# Minibinder substitutions against the ATP/GTP-binding protein from Thermomonosporaceae

The target is the ATP/GTP-binding protein from Thermomonosporaceae.

Target sequence: MLIRRFSAIAILIAGATVTFGMTPTPAGASTCGDLCVHVGKTKHYSGQPARRGGGNGGGGGGKAAPLPCPGAVNCNALGAGNAPAAVQRVPTIDVAYDARARLFLPAPHVHTSPAGKTYVQLRTGLWVDPDDFAHEEASATLFGTTVKAVADPEDITWNMGESSTTCMTAGSRTGTACGYTYQRSSAGQPNGKYAISVTVTWKIYWTCEGDCDAERGYFPDRTTSMRTDDTLAVGEVQTESRPG

Starting minibinder sequence: MTMVQEFIAAFEKLKSSLNKEDFPSPEDYRAHLISILLTFLGENAAKMSAEEAAEHMEYVNRLREEFEAEQ

Every structure and every binding outcome described here is computed by a structure prediction model; none has been measured in the laboratory.

## 1. p.Leu38Pro + p.Ala45Arg

This double mutant replaces two residues of the binder's helix 2, and it is predicted to be severely damaging relative to the incumbent, here the starting design. In the incumbent, Leu38 packs against target Val90, Asp94 and Leu142, while Ala45 has no lasting contact with the target. The model finds no reliable placement for the mutant, so its new contacts cannot be read. Proline fits poorly inside a helix, which probably contributes, but the pair was not separated. The starting design remains the incumbent.

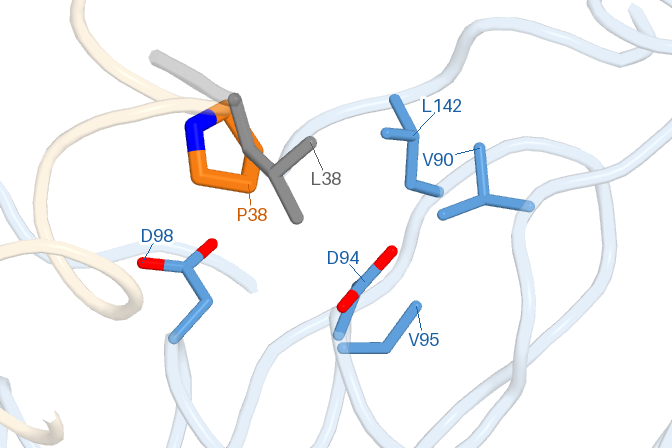
Close-up of p.Leu38Pro, with the old side chain in gray, the new one in orange and target residues, including Val90, Asp94 and Leu142, in blue. Throughout, dashed lines are the polar contacts of just the one model drawn; the text counts only contacts that most of the models share.

## 2. p.Asp22Pro + p.Arg30His

One substitution falls in the loop before helix 2 and the other within that helix. Together they bring a large predicted loss. Asp22 makes no steady contact with the target, whereas Arg30 packs on target Tyr97 and forms a salt bridge with target Asp221. The docked position of the mutant is too uncertain to interpret. Proline's rigid ring may disturb the loop, though nothing here tells its effect apart from that of histidine. The incumbent is unchanged.

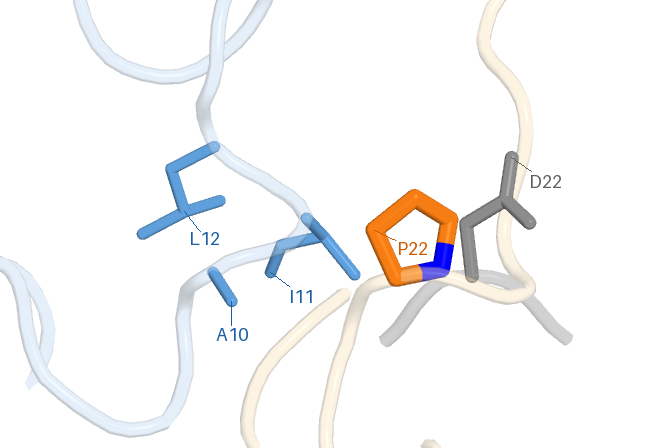
Close-up of p.Asp22Pro, with target Ala10, Ile11 and Leu12 drawn.

## 3. p.Leu41Phe

This single substitution on helix 2 is expected to hurt: the mutant scores below the incumbent. Leu41 packs on target Phe143. Phenylalanine instead packs on target Tyr119, Leu122 and Val237, with the whole binder in a different pose. Both side chains are hydrophobic, so the likelier problem is size, with the bulkier ring not fitting the place that leucine occupies. The incumbent stays.

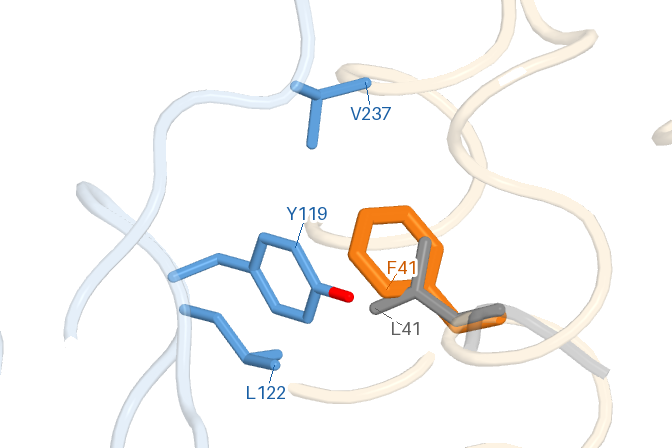
Close-up of p.Leu41Phe, with target Tyr119, Leu122 and Val237 drawn.

## 4. p.Asp28Gly

Here an acidic residue near the start of helix 2 gives way to glycine, and the predicted loss is large. Asp28 forms a salt bridge with target Arg100 and a hydrogen bond with target Thr223. Glycine has no side chain that could do either, and the model no longer settles on a dependable pose. Because this is the only substitution, the loss can be assigned to position 28; the missing negative charge opposite Arg100 is the probable reason. The mutant is not carried forward.

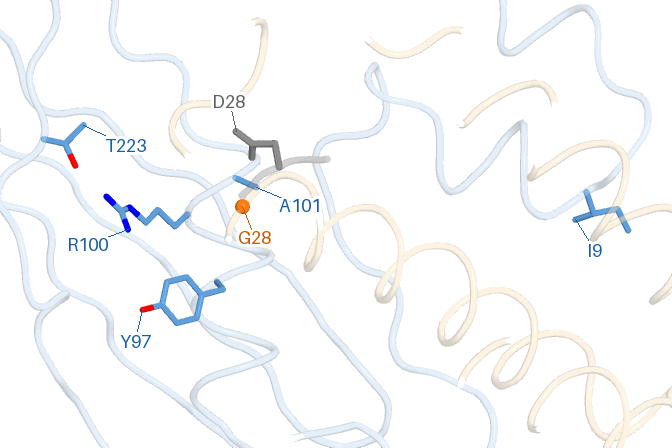
Close-up of p.Asp28Gly, with target Arg100, Thr223 and Tyr97 among the residues drawn.

## 5. p.Asp22Tyr + p.Pro24Trp + p.Glu27Gln + p.Arg64His

Four substitutions are spread over the loop, helix 2 and helix 3. The combination scores far below the incumbent. Asp22 has no steady partner on the target, and Pro24 only grazes target Thr223 and Thr224. Glu27 hydrogen-bonds to target Tyr97 and packs on target Arg100 and Asp221, although its negative charge lies close to that of Asp221. Arg64 forms a salt bridge with target Asp94. No trustworthy pose emerges for the mutant. Histidine, often uncharged, would be a weaker partner for Asp94, but the four effects cannot be disentangled. The incumbent holds.

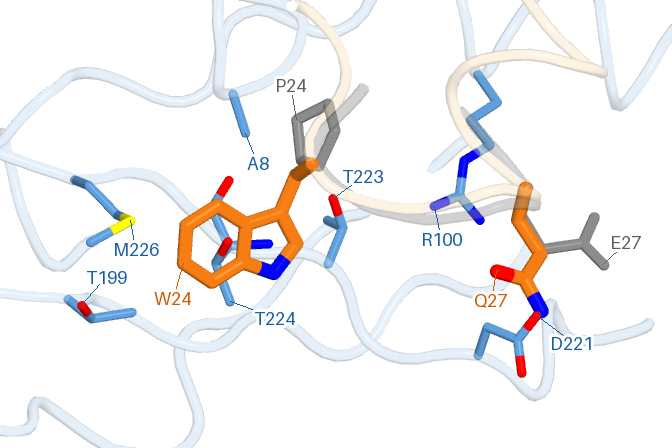
Close-up of p.Pro24Trp and p.Glu27Gln, with target Arg100, Asp221, Thr223 and Thr224 among the residues drawn.

## 6. p.Leu38Met

Position 38 on helix 2 is revisited, this time with methionine, and the substitution is predicted to be advantageous. Where Leu38 packs on target Val90, Asp94 and Leu142, Met38 keeps Asp94 and Leu142, gives up Val90 and adds Asp98. The pose shifts slightly around it: binder Glu27 now packs on target Tyr97 rather than Arg100, and Ser25 no longer packs on target Thr223. Methionine's longer, more flexible side chain may suit this mixed surface better. The mutant becomes the incumbent.

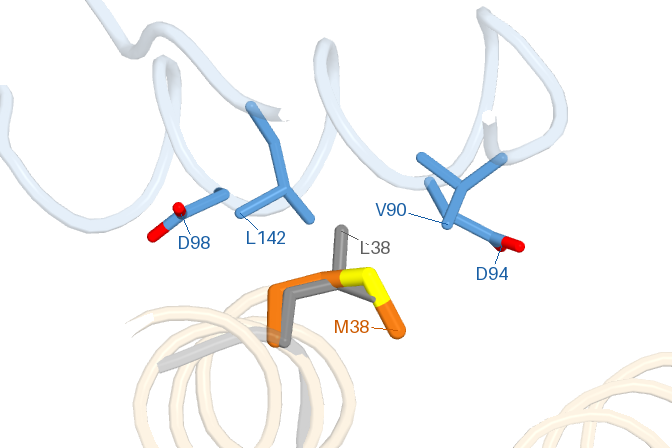
Close-up of p.Leu38Met, with target Val90, Asp94, Asp98 and Leu142 drawn.

## 7. p.Ile34Met + p.Glu43Gln

Both substitutions lie on helix 2, and together they give a predicted gain. Met34 packs on target Asp94 and Tyr97, exactly as Ile34 does, and neither Glu43 nor Gln43 has a steady contact with the target. The visible change is elsewhere, on helix 3: after a shift in pose, Met57 also packs on target Val87, and Arg64 on target Pro91. Those added contacts may help, but the contacts do not show which substitution is responsible. This double mutant is the new incumbent.

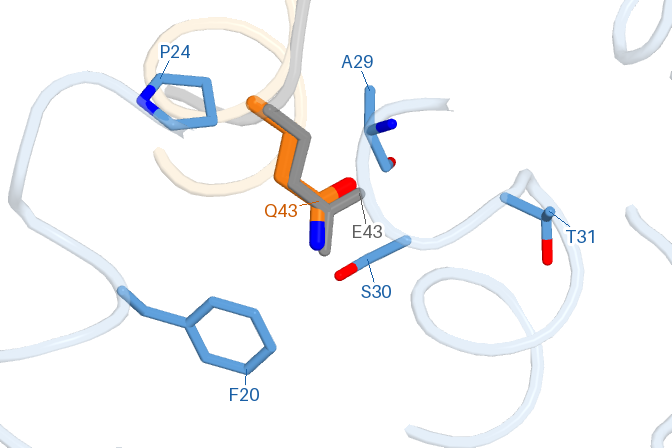
Close-up of p.Glu43Gln, with target Phe20, Pro24, Ala29, Ser30 and Thr31 drawn.

## 8. p.Asn19Tyr + p.Lys20Gln + p.Asp22Ala + p.Ser35Ala

Three loop substitutions are combined with one on helix 2, and the mutant is predicted to be badly damaged. Asn19 and Lys20 have no steady contact with the target, and Asp22 just brushes target Ile3 and Ser7. Ser35 does more, packing on target Asp98 and hydrogen-bonding to it. Alanine cannot make that side-chain hydrogen bond, a plausible part of the loss, but the mutant has no reliable pose and its four changes arrive together. The incumbent is retained.

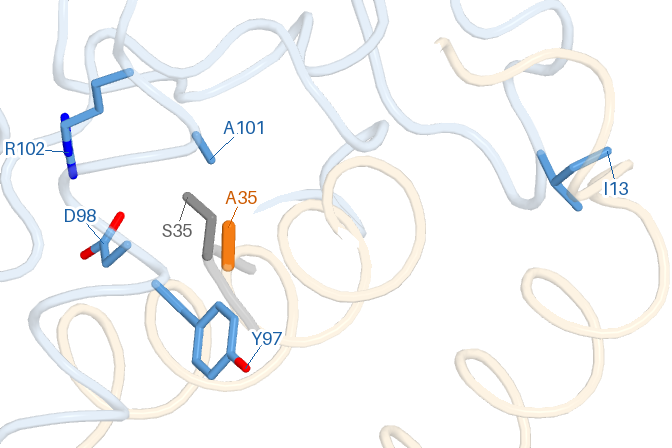
Close-up of p.Ser35Ala, with target Asp98, Tyr97, Ala101 and Arg102 among the residues drawn.

## 9. p.Ser35Ala

Now the helix 2 substitution is tried alone. It is expected to hurt, though less than the preceding combination. Ala35 still packs on target Asp98, but the hydrogen bond is gone and the pose shifts. Losing a polar partner for Asp98 is the simplest explanation. The smaller size of this loss suggests that the loop changes add to the damage in the quadruple mutant. Ser35 is kept in the incumbent.

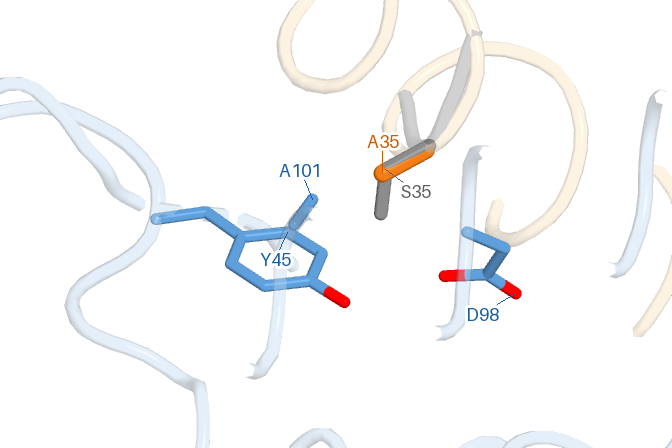
Close-up of p.Ser35Ala, with target Tyr45, Asp98 and Ala101 drawn.

## 10. p.Phe7Arg

This substitution places a positive charge on helix 1, and the predicted loss is large. Phe7 has no steady contact with the target, so the contacts do not explain the result, and the mutant's pose is too unsure to help. One possibility is that Phe7 supports the binder's own hydrophobic packing, which a charged arginine would disturb. The incumbent is unaltered.

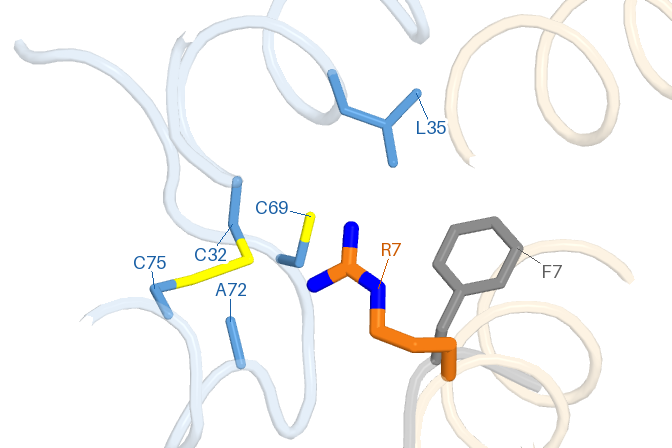
Close-up of p.Phe7Arg, with target Cys32, Leu35, Cys69, Ala72 and Cys75 drawn.

## 11. p.Ala10Met + p.His32Gly + p.Asn44Tyr + p.Met57Leu

The substitutions touch all three helices, and the mutant scores below the incumbent. Some contacts are gained: Tyr44 packs on target Cys32, Cys75 and Leu78, where Asn44 has no steady partner, and the side chain of binder Gln43 hydrogen-bonds to the backbone of target Cys32. Position 10 remains without contact, and position 32 makes only slight ones before and after. Met57 packs on target Val87 and Val90, but Leu57 keeps only Val87. That lost hydrophobic contact may matter, yet the group cannot be divided. The incumbent stands.

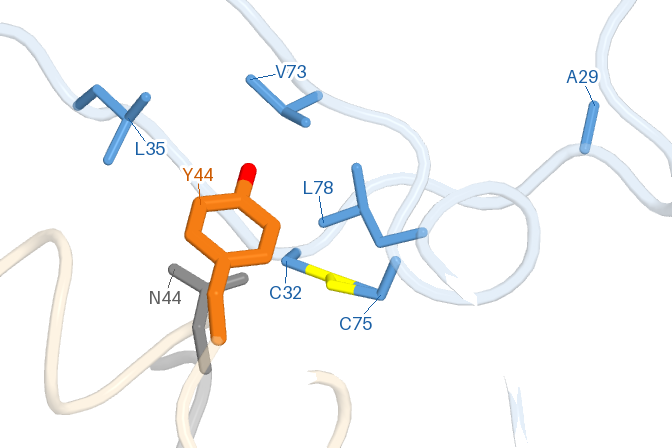
Close-up of p.Asn44Tyr, with target Cys32, Cys75 and Leu78 among the residues drawn.

## 12. p.Ala50Asp + p.Met57Asn

Both of these substitutions are on helix 3, and the pair is predicted to be strongly damaging. Position 50 has no steady contact with the target in either design. At position 57, the packing of methionine on target Val87 and Val90 disappears, since Asn57 touches nothing steadily, and the binder adopts a different pose. A polar asparagine is a poor match for two valines, which probably counts against the mutant, although Asp50 could also play a part. The incumbent remains in place.

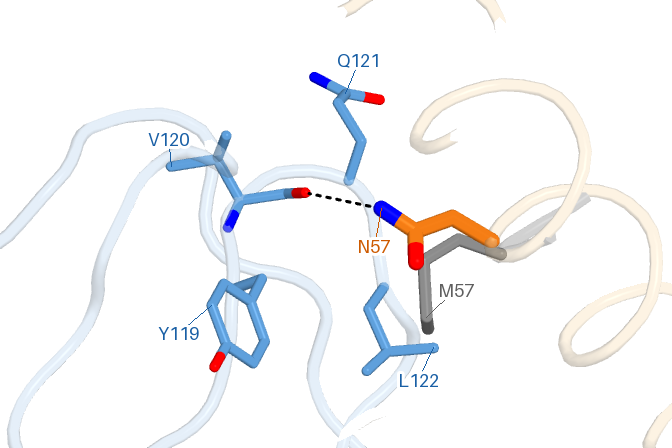
Close-up of p.Met57Asn, with target Tyr119, Val120, Gln121 and Leu122 drawn.

## 13. p.Arg30Phe + p.Ala53Arg + p.Val60Lys + p.Asn61Asp

One helix 2 substitution joins three on helix 3, and the combination is expected to help. Phe30 packs on target Tyr97, as Arg30 does in the incumbent. Ala53 packs on target Ala86, while Arg53 hydrogen-bonds to target Gln88. Val60 only skims target Asp94, whereas Lys60 packs on it and forms a salt bridge. Less favorably, Asp61 brings a negative charge near Asp94, and Glu27's hydrogen bond to Tyr97, Met57's packing on Val87 and Arg64's packing on Pro91 are lost. The new opposite charge at position 60 is a likely contributor, but credit belongs to the group. This mutant becomes the incumbent.

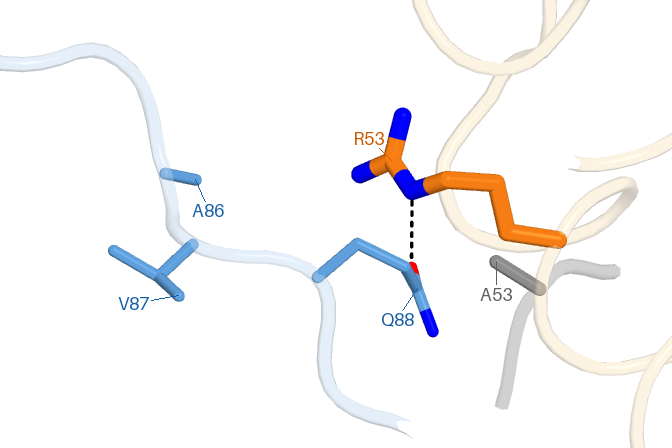
Close-up of p.Ala53Arg, with target Ala86, Val87 and Gln88 drawn.

## 14. p.Asp28Tyr + p.Leu41Val + p.Ala45Trp + p.Lys60Asn

Three helix 2 residues and one on helix 3 change together, and the mutant scores far below the incumbent. Tyr28 packs on target Arg100 and Leu105 but loses the salt bridge to Arg100 and the hydrogen bond to Thr223. Val41 and Trp45 both still pack on target Phe143, as their predecessors do. Asn60 barely reaches target Asp94 and cannot form lysine's salt bridge. The pose is also different. Losing two charge pairs probably weighs heavily, though the shares are unknown. The incumbent is kept.

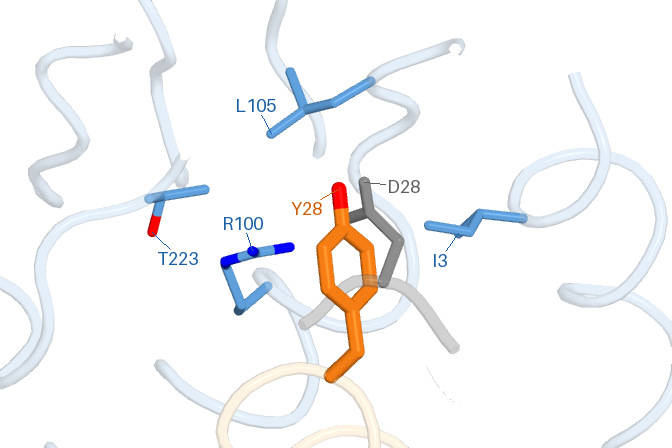
Close-up of p.Asp28Tyr, with target Ile3, Arg100, Leu105 and Thr223 drawn.

## 15. p.Ala10Ser

This small substitution on helix 1 is predicted to be tolerated, with essentially no change in score. Neither Ala10 nor Ser10 has a steady contact with the target, and the pose shifts only modestly. Serine is nearly as small as alanine, which fits the neutral result. The mutant does not replace the incumbent.

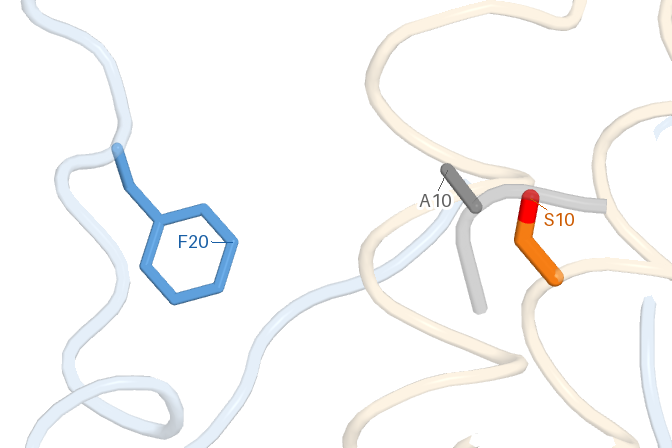
Close-up of p.Ala10Ser, with target Phe20 drawn.

## 16. p.Glu27Leu

An acidic residue on helix 2 becomes hydrophobic, and the mutant scores about level with the incumbent. Glu27 packs on target Asp221 despite their like charges. Leu27 removes that repulsion and packs on target Phe219, Pro220 and Asp221, yet no clear benefit follows. The contacts do not explain why; the gain in packing may be offset by other effects of the shifted pose. Glu27 remains in the incumbent.

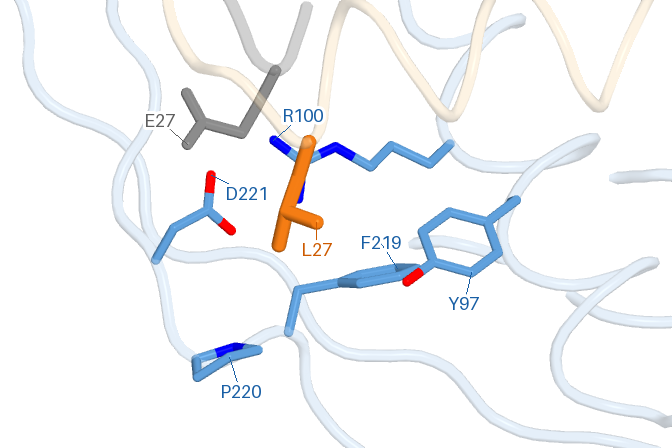
Close-up of p.Glu27Leu, with target Phe219, Pro220 and Asp221 among the residues drawn.

## The final design

The last incumbent is the mutant from trial 13, and it is predicted to bind far better than the starting design. It carries p.Arg30Phe + p.Ile34Met + p.Leu38Met + p.Glu43Gln + p.Ala53Arg + p.Val60Lys + p.Asn61Asp.

Final minibinder sequence: MTMVQEFIAAFEKLKSSLNKEDFPSPEDYFAHLMSILMTFLGQNAAKMSAEERAEHMEYKDRLREEFEAEQ

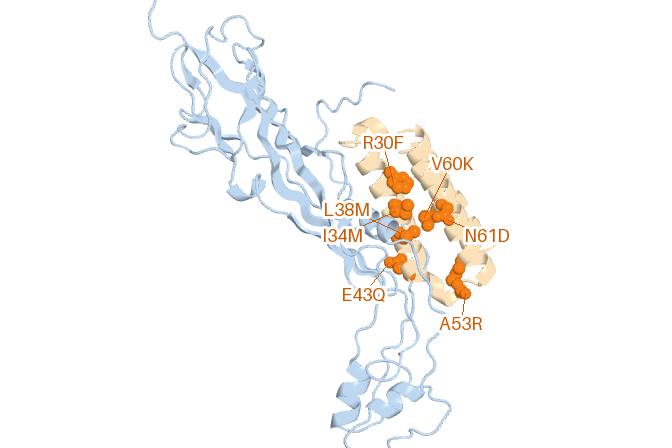
The whole final complex, with the target in pale blue, the binder in pale orange and the side chains that differ from the start as orange spheres.

## What this target wants from a binder

The predictions favor a helix 2 that alternates hydrophobic and polar contacts. Position 28 needs an acid facing target Arg100 and Thr223: glycine alone is very costly, and tyrosine appears in a failing group. Position 35 favors serine, whose hydrogen bond to target Asp98 alanine cannot replace.

Position 38 prefers methionine to leucine, and proline there is best avoided, although it was tried only alongside another change. Methionine at 34 and phenylalanine at 30 suit the surface around target Tyr97, but both arrived in successful groups, so their own value is unproven. Position 41 favors leucine against target Phe143; phenylalanine is worse, while valine was never isolated.

On helix 3, methionine at 57 is the safest choice beside target Val90, since leucine and asparagine both occur in losing groups. Basic residues at 60 and 64 suit target Asp94, and arginine at 53 can reach target Gln88, again with credit shared. Asp61 sits near like-charged Asp94 and should not be taken as a helpful feature in itself.

Some positions are more forgiving: 10 accepts serine, and 27 accepts either glutamate or leucine. Lack of target contact is no guarantee of freedom, however, as arginine at 7 shows. The predictions favor keeping that residue hydrophobic, preserving the charge pairs with Arg100 and Asp94, and avoiding bulk or polarity where a fitted hydrophobic side chain already packs.